# Designing a minibinder for the molybdopterin synthase catalytic subunit

Target, the molybdopterin synthase catalytic subunit from Pseudomonadota: MSVHLLEQGFQPYQWLSEFETQLPSGQHGASASFIGTMRDFNDNESIQHMTLEHYPAMTQRYLEQLEQRAEQQWPLNACLIVHRFGDIHIGDSIVLIGCWSAHRRAALDACAWLIEELKFNAPFWKKEYRQHGTVWVSENTSGN

Starting binder: NKLLRKFEKLLKKRPKQFEKLLEETEGDSELFMKQYEKFMKKFKEDVEELQKSSGPEDLVITANKMNY

A model of the two together, with the target as the first chain:
């Protein structure tokens, strides 16, 4: 289980590479990952910048439970969640999810499930700032 | 900013509630998730109500809803 909450920016591909070097050799045959990045728009409006705030102990506990639930549903060798908080700018990576398993279906399905759970249940609150007015943040989009 | 001050006041009431939830659900994953979802749904509703009642449009605060 590996959960990391970061205030500062990070490089997802470096995190994936480094995490894989820590895994036992030869046990996994598949991996799936997701990288969420800050866009310059939300459904309705352009966005210049946002701030993610949270209660650290609650976020840590939620993410640990989320990984445990993933590991209970799929035969994963490892799971990695790295999530940003604080001031986030266009192009910044917000979240990295990595799943490793013996075979492809478990890694792919667990990764997809984790993304959806985070999107709708993660205990962050967003403060969105517009260049010229109000930004209404609509409901999260589906995985289309 | 009046919305921001009201929101920070709303947040000041929450740390004890969070700590109590964490303590009461220690060691029980399913109870934690059940209580967490109930609590965060209410928190999200409170933030939405605050946003609507406060009026200004240049800052938007949203709970439990990510853009990725």
């Amino acid at each position: 289980m590996s959960v990391h909450l970061l205030e500062q920016g990070f490089q997802p591909y470096q995190w994936l590479s480094e995490f894989e070097t820590q895994l036992p050799s030869g046990q996994h045959g598949a991996s799936a990952s997701f990288i969420g990045t800050m866009r310059d728009f939300n459904d309705n409006e352009s966005i210049q910048h946002m701030t993610l705030e949270h209660y650290p102990a609650m976020t840590q506990r939620y993410l640990e439970q989320l990984e445990q639930r993933a590991e209970q549903q799929w035969p994963l060798n490892a799971c990695l969640i790295v999530h940003r908080f604080g001031d986030i700018h266009i192009g910044d990576s917000i979240v990295l999810i990595g799943c490793w398993s013996a075979h492809r279906r478990a890694a792919l399905d667990a990764c997809a499930w984790l993304i959806e759970e985070l999107k709708f249940n993660a205990p962050f609150w967003k403060k969105e700032y517009r260049q010229h007015g109000t930004v209404w943040v609509s409901e999260n989009t589906s995985g289309n | 900013n009046k919305l921001l001050r009201k929101f920070e006041k709303l947040l000041k009431k929450r740390p004890k509630q969070f700590e109590k939830l964490l303590e009461e659900t220690e060691g029980d994953s399913e109870l934690f998730m059940k209580q967490y979802e109930k609590f965060m749904k209410k928190f999200k509703e409170d933030v939405e109500e605050l946003q609507k009642s406060s009026g200004p449009e240049d800052l938007v605060i949203t709970a439990n809803k990510m853009n990725y």

All structures and binding outcomes here were computed, with no affinity measurements behind them.

## Trial 1

With p.Asp58Leu + p.Ile61Glu in the starting binder, the modelled interaction got much weaker. Binder loop position 58 lost its faint contact with target Glu128, Tyr129 and Arg130. Glu61, in the binder's strand, remained marginal to the interface but lay near target Glu128, where charge repulsion may have hurt.

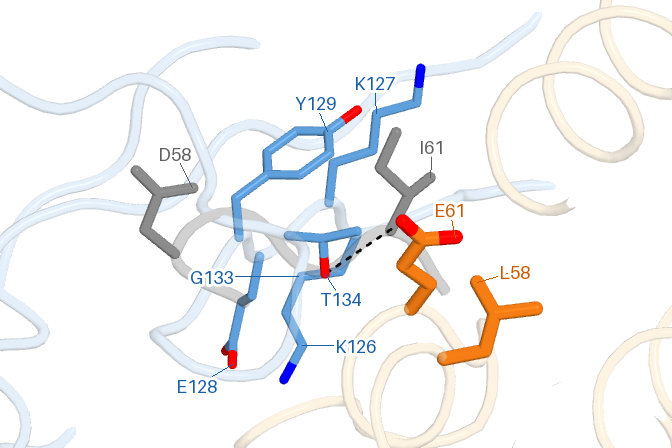
Replacements p.Asp58Leu + p.Ile61Glu near target Lys126 to Tyr129, with old side chains gray, new ones orange and target residues blue. These views use one predicted model apiece and draw its polar contacts as dashes; the text follows the consensus of the predictions, so the two can differ.

## Trial 2

The pair p.Ala63Gly + p.Lys65Glu sharply reduced predicted binding. Binder loop residue 65 exchanged a backbone hydrogen bond to target Lys126 for contact with Phe120. Position 63 still only grazed the target, but glycine's flexibility may have loosened the binder's strand.

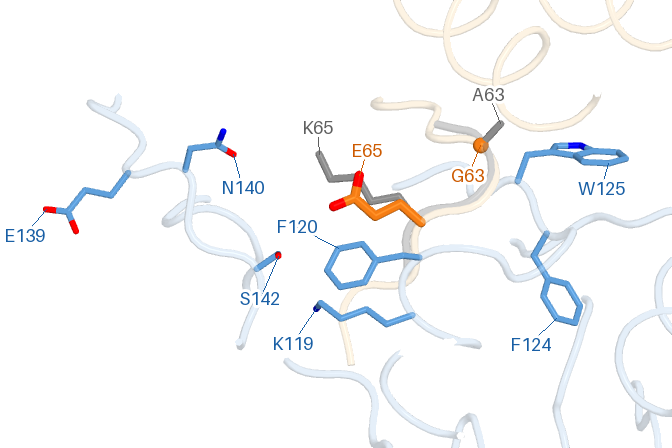
Replacements p.Ala63Gly + p.Lys65Glu near target Phe120, Phe124 and Trp125.

## Trial 3

Predicted binding improved with p.Pro56Asp + p.Lys65Asn, which were carried forward. Binder loop position 56 made no lasting contact before or after, and Asn65 kept the backbone hydrogen bond to target Lys126. Nearby, binder Asn64 gained a hydrogen bond to the backbone of target Asn121, and binder Glu57 reached target His132, suggesting that the loops had settled more favorably.

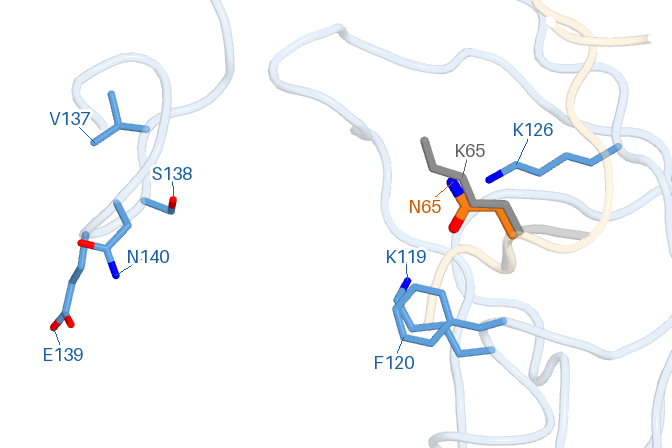
Replacement p.Lys65Asn near target Lys119, Phe120 and Lys126.

## Trial 4

Against the new best design so far, p.Phe7Tyr + p.Asp58Phe was expected to reduce affinity greatly. In the binder's first helix, Tyr7 gained hydrogen bonds to target Glu53 and Trp125 but lost contact with Lys127. Binder Phe58 kept the backbone pairing with target Arg130 but could not reproduce aspartate's hydrogen bond to His132. The new polar contacts apparently did not offset the losses.

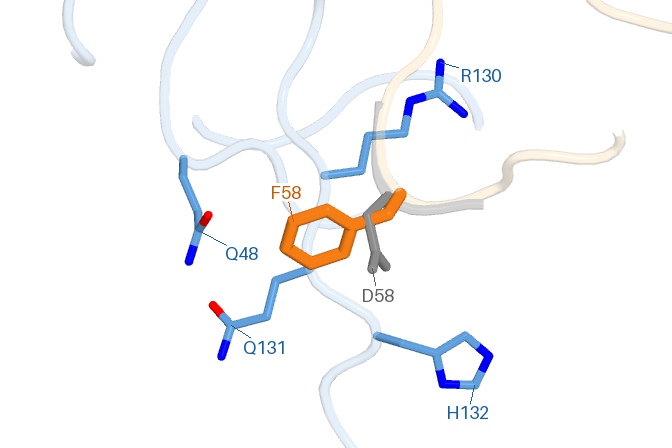
Replacement p.Asp58Phe near target Arg130 and His132.

## Trial 5

The modelled interaction got weaker with p.Glu57Gln + p.Tyr68Trp. Binder loop position 57 kept its contacts with target His132. The binder's terminal Tyr68 had sat among target Phe34, Ile94, Val95 and Leu118 while hydrogen-bonding to His83. Tryptophan occupied the same largely hydrophobic pocket but lost His83, so tyrosine's hydroxyl probably suited the site.

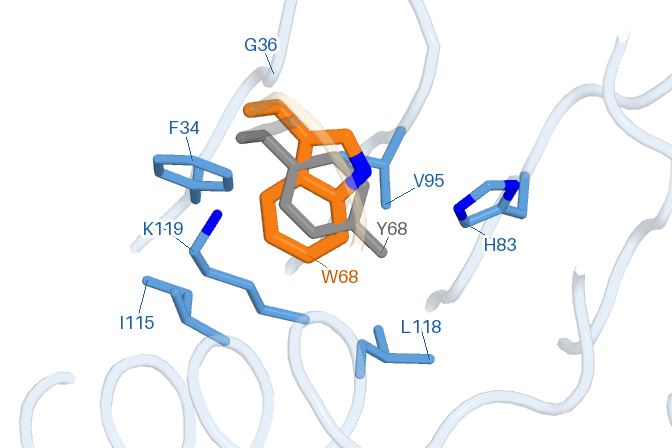
Replacement p.Tyr68Trp among target Phe34, His83, Val95 and Leu118.

## Trial 6

Together, p.Tyr36Phe + p.Glu37Ala + p.Met66Leu were expected to enhance affinity, and all were kept. In the binder's second helix, Phe36 stayed against target Met58, Tyr62 and Pro123, though without tyrosine's hydrogen bond to the Asn121 backbone. Binder Ala37 removed a charge that had been near target Glu117 in the starting model. Binder loop residue Leu66 retained target Leu52 and Phe124 but lost Lys119. Hydrophobic fit may have outweighed the lost hydrogen bonds, although no replacement could be credited individually.

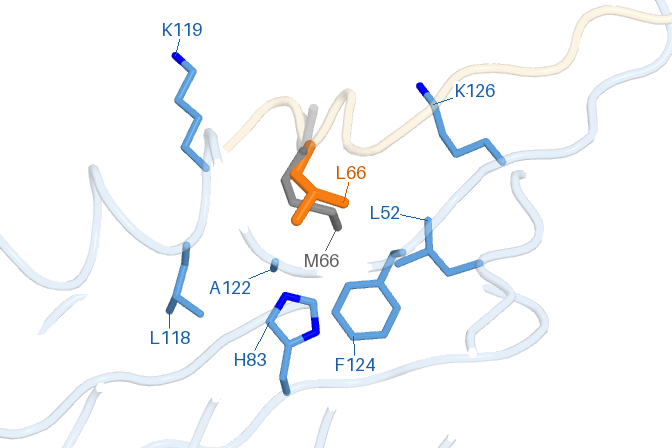
Replacement p.Met66Leu near target Leu52, Lys119 and Phe124.

## Trial 7

Predicted binding fell steeply with p.Phe7Leu + p.Leu59Phe. Binder Phe7 had rested against target Trp125 and Lys127, whereas the smaller leucine held neither. In the binder's strand, Phe59 kept target Tyr129 and added Lys127, which apparently could not make up for the missing ring at position 7.

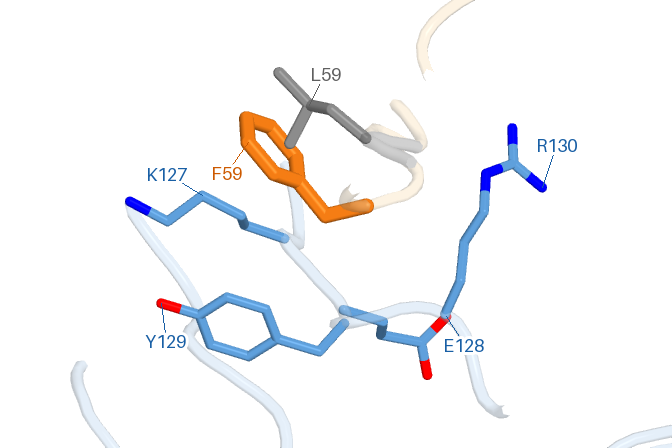
Replacement p.Leu59Phe near target Lys127 and Tyr129.

## Trial 8

The replacements p.Glu30Ala + p.Phe39Leu left predicted binding essentially unchanged and were not adopted. In the binder's second helix, Ala30 lost target Arg69, and Leu39 only brushed Met58. Binder Phe18 and Glu19 gained contacts with target Tyr55, which may have compensated.

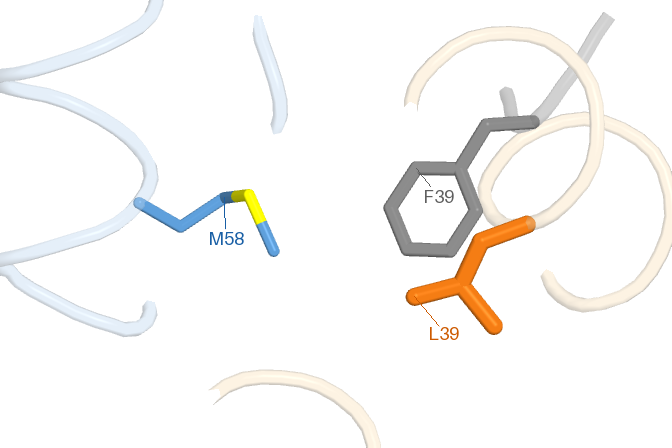
Replacement p.Phe39Leu beside target Met58.

## Trial 9

With p.Ala37Asn + p.Ile61Asp, the modelled interaction became far weaker. Binder position 37 lost its slight contact with target Asn121, and binder residue 61 moved from the fringe of target Lys126 and Lys127 to Val137. The binder shifted, and its Phe7 lost target Trp125. As in trial 1, an acid had displaced isoleucine, whose branched side chain may have stabilized the strand.

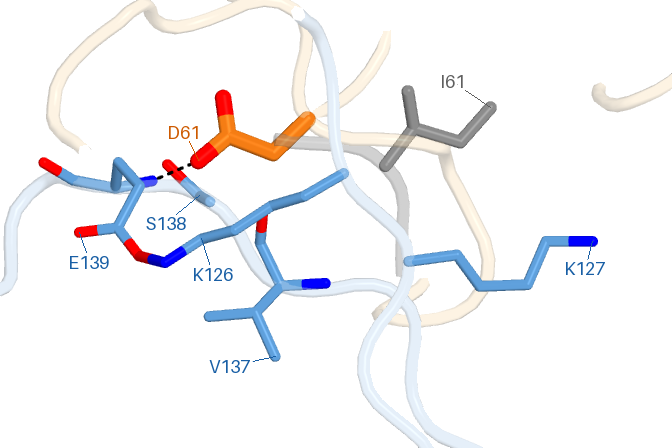
Replacement p.Ile61Asp near target Lys126, Lys127 and Val137.

## Trial 10

The modelled interaction got stronger with p.Met33Leu + p.Asn64Gly, and this became the best design so far. In the binder's second helix, Leu33 kept target Tyr62, Leu66 and Arg69 and traded Gln65 for the hydrophobic Trp113. Binder Gly64 gave up asparagine's contacts with target Phe120 to Ala122 but preserved the backbone pairing with Phe124.

Binder Asn65 and Leu66 now paired with the backbone of target Lys119, and binder Glu30 formed a salt bridge with target Arg69. Both a snugger helix and a more pliable loop may have contributed.

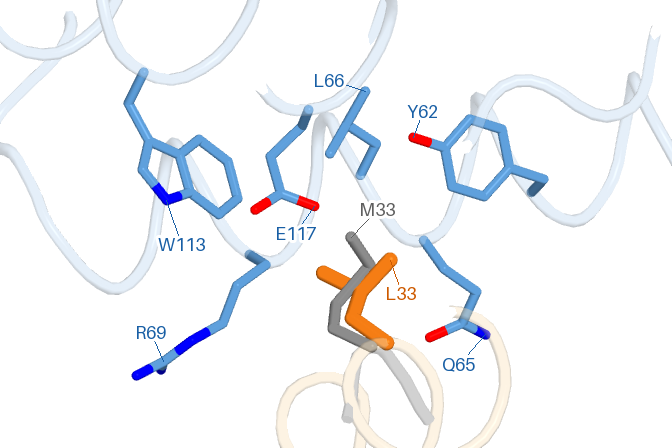
Replacement p.Met33Leu among target Tyr62, Leu66, Arg69 and Trp113.

## Trial 11

A large drop in predicted binding followed p.Phe43Met + p.Gly64Glu. Met43, in the binder's second helix, still met target Trp125, but without an aromatic ring. Binder Glu64 kept its backbone pairing and pressed against target Leu52 and Phe124. Placing a charge against these hydrophobic residues was plausibly costly.

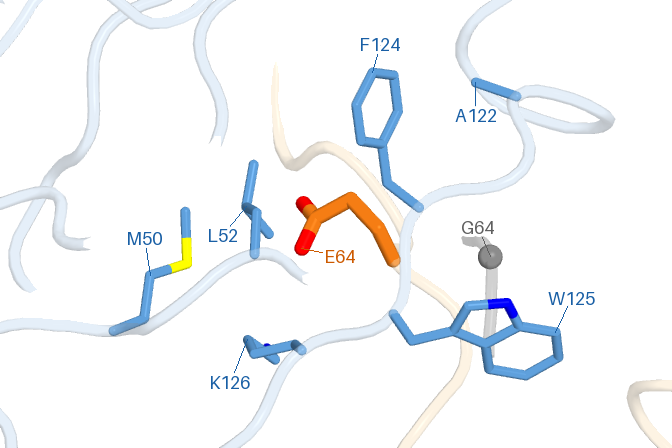
Replacement p.Gly64Glu near target Leu52 and Phe124.

## Trial 12

The combination p.Lys12Ala + p.Phe18His was expected to reduce affinity. In the binder's first helix, position 12 lost only a glancing contact with target Tyr55. Binder Phe18 had lain against target Met58 and Arg61, whereas the more polar histidine met Tyr55 instead, probably covering that patch less well. The salt bridge to target Arg69 also disappeared.

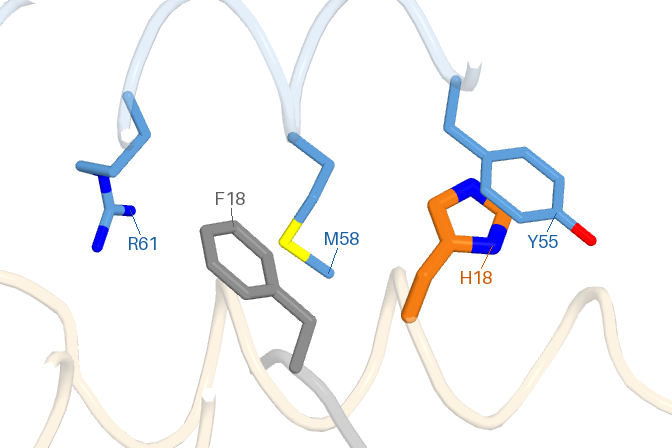
Replacement p.Phe18His near target Tyr55, Met58 and Arg61.

## Trial 13

Predicted binding was reduced by p.Lys44Arg + p.Ala63Val. Lys44, in the binder's second helix, had hydrogen-bonded to the backbone of target Phe120. Arginine kept the charge but lost that bond, perhaps because its broad tip fitted poorly. Binder Val63, like alanine, only skimmed target Phe124 and Trp125.

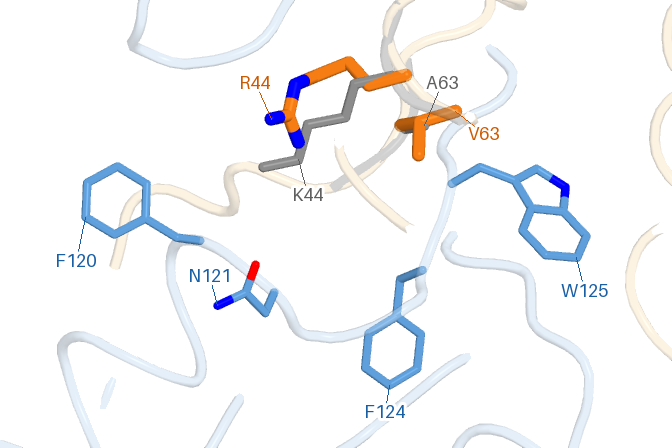
Replacements p.Lys44Arg + p.Ala63Val near target Phe120, Phe124 and Trp125.

## Trial 14

With p.Arg14Lys + p.Val60Ile, predicted binding stayed about the same, and neither was kept. Binder helix position 14 remained peripheral to target Tyr55 and Met58. Binder Ile60 added contact with target Arg130 and preserved the strand's backbone pairing with Glu128, which probably mattered more than the side chain.

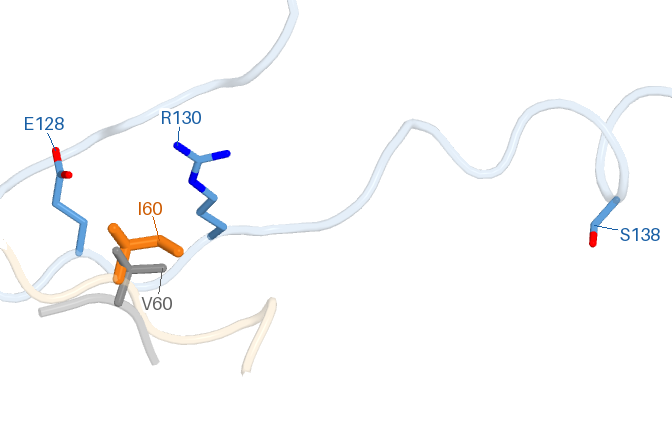
Replacement p.Val60Ile near target Glu128 and Arg130.

## Trial 15

The modelled interaction weakened greatly with p.Phe7Tyr + p.Leu11Thr + p.Phe36Tyr. Binder Tyr7 again hydrogen-bonded to target Trp125 and lost Lys127, while Thr11, on the same helix, lost leucine's hold on target Tyr55 and Trp125. Binder Tyr36 recovered its hydrogen bond to target Asn121 but left Met58 and Pro123. Polar contacts seemed a poor exchange for so much hydrophobic packing.

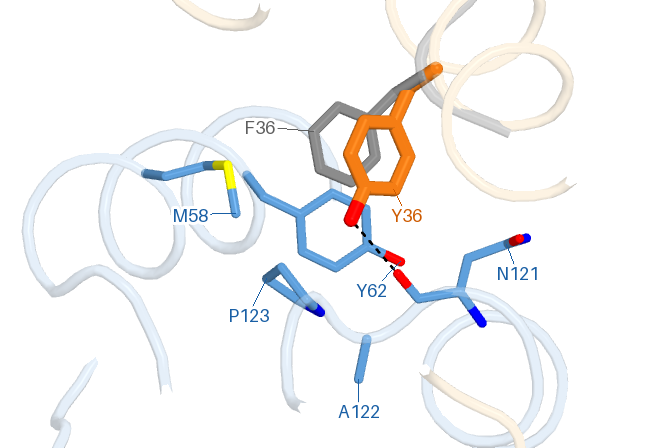
Replacement p.Phe36Tyr near target Met58, Tyr62, Asn121 and Pro123.

## Trial 16

The pair p.Phe18Trp + p.Leu59Met was expected to reduce affinity substantially. Binder Trp18 kept target Met58 and reached Tyr55 and Trp125, but lost Arg61. Binder Met59 added target Lys127 to its Tyr129 contact. Meanwhile, binder Leu11 lost target Tyr55, suggesting that the larger ring crowded its neighbor.

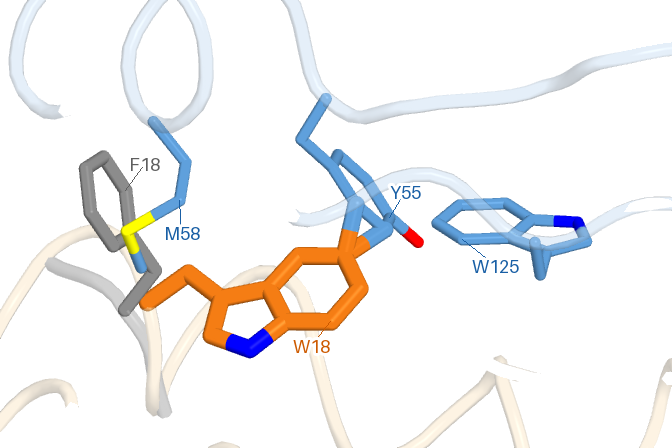
Replacement p.Phe18Trp near target Tyr55, Met58 and Trp125, with the old binder laid onto the new pose.

## Trial 17

Predicted binding declined with p.Phe7Tyr + p.Pro15Phe. Binder Tyr7 once more gained a hydrogen bond to target Trp125 and lost Lys127. In the same helix, Phe15 added target Met58 to proline's Tyr55 contact, but binder Leu11 lost its backbone hydrogen bond to Tyr55. Removing proline may have altered the local backbone shape.

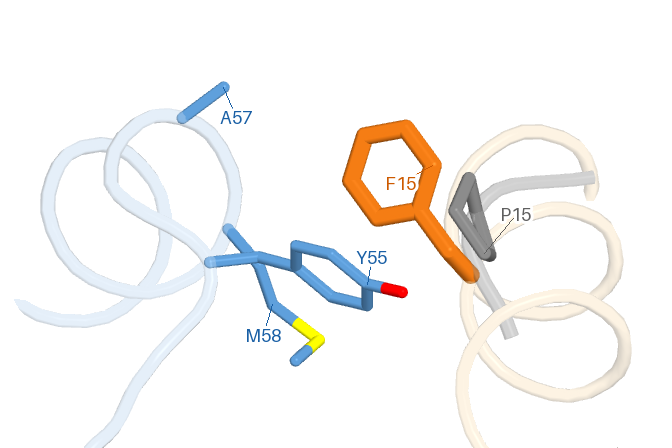
Replacement p.Pro15Phe near target Tyr55 and Met58.

## Trial 18

Little changed in predicted binding with p.Leu22Ala + p.Leu66Pro, which were not retained. Ala22, in the binder's first helix, largely withdrew from target Arg61. Binder Pro66, lacking a backbone NH, lost the pairing with target Lys119 and traded Phe124 for Leu52 and His83. Possibly in compensation, binder Phe32 reached target Arg61 and binder Asn65 regained its hydrogen bond to target Lys126.

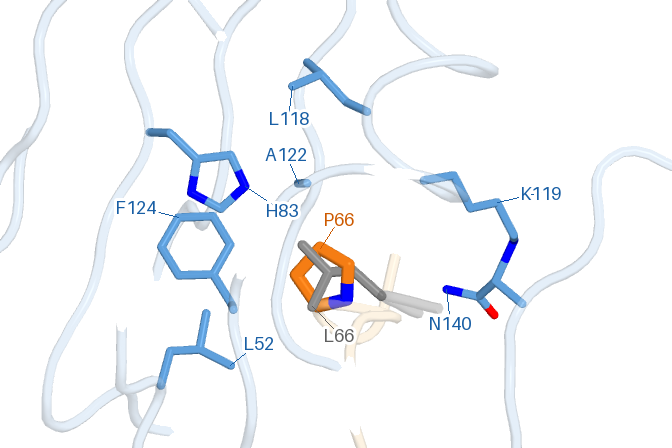
Replacement p.Leu66Pro near target Leu52, His83, Lys119 and Phe124.

## The final design and the target's preferences

The best design overall came from trial 10 and carried p.Met33Leu + p.Tyr36Phe + p.Glu37Ala + p.Pro56Asp + p.Asn64Gly + p.Lys65Asn + p.Met66Leu. Its interface was modelled with confidence, and its predicted binding was far stronger than that of the starting binder.

Final binder: NKLLRKFEKLLKKRPKQFEKLLEETEGDSELFLKQFAKFMKKFKEDVEELQKSSGDEDLVITAGNLNY

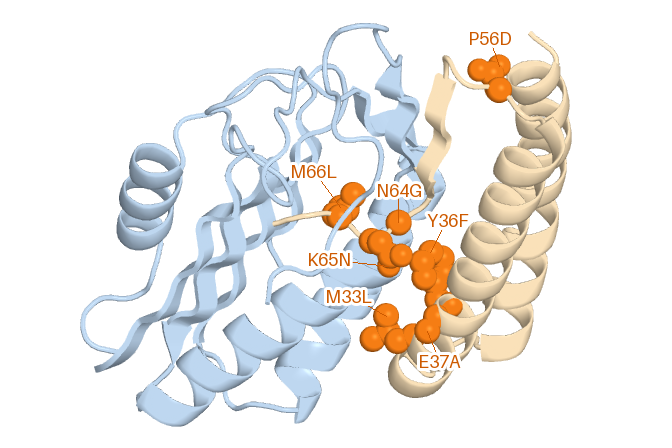
The final complex, with the target pale blue, the binder pale orange and the side chains that differ from the start as orange spheres.

Because replacements always came in groups, preferences at single positions remained inferences. On the helices, the predictions favored hydrophobic side chains of the appropriate size: binder Phe7, Leu11 and Phe43 against target Trp125, Pro15 against Tyr55, Phe18 against Met58 and Arg61, and Leu33 and Phe36 around Tyr62. Binder Lys44 supplied a hydrogen bond to target Phe120.

They also favored backbone pairing of binder Asp58, Val60, Thr62 and Gly64 with target Arg130, Glu128, Lys126 and Phe124, respectively. Beyond that, the preferred binder had a neutral Asn65 and a hydrophobic Leu66 along target Lys119, and ended with Tyr68 in the hydrophobic pocket, hydrogen-bonded to target His83.

The predictions argued against acids at binder positions 61, 64 and 65, against replacing Phe7, Phe18 or Tyr68 even with other aromatic residues, and against giving up hydrophobic packing merely to gain a hydrogen bond.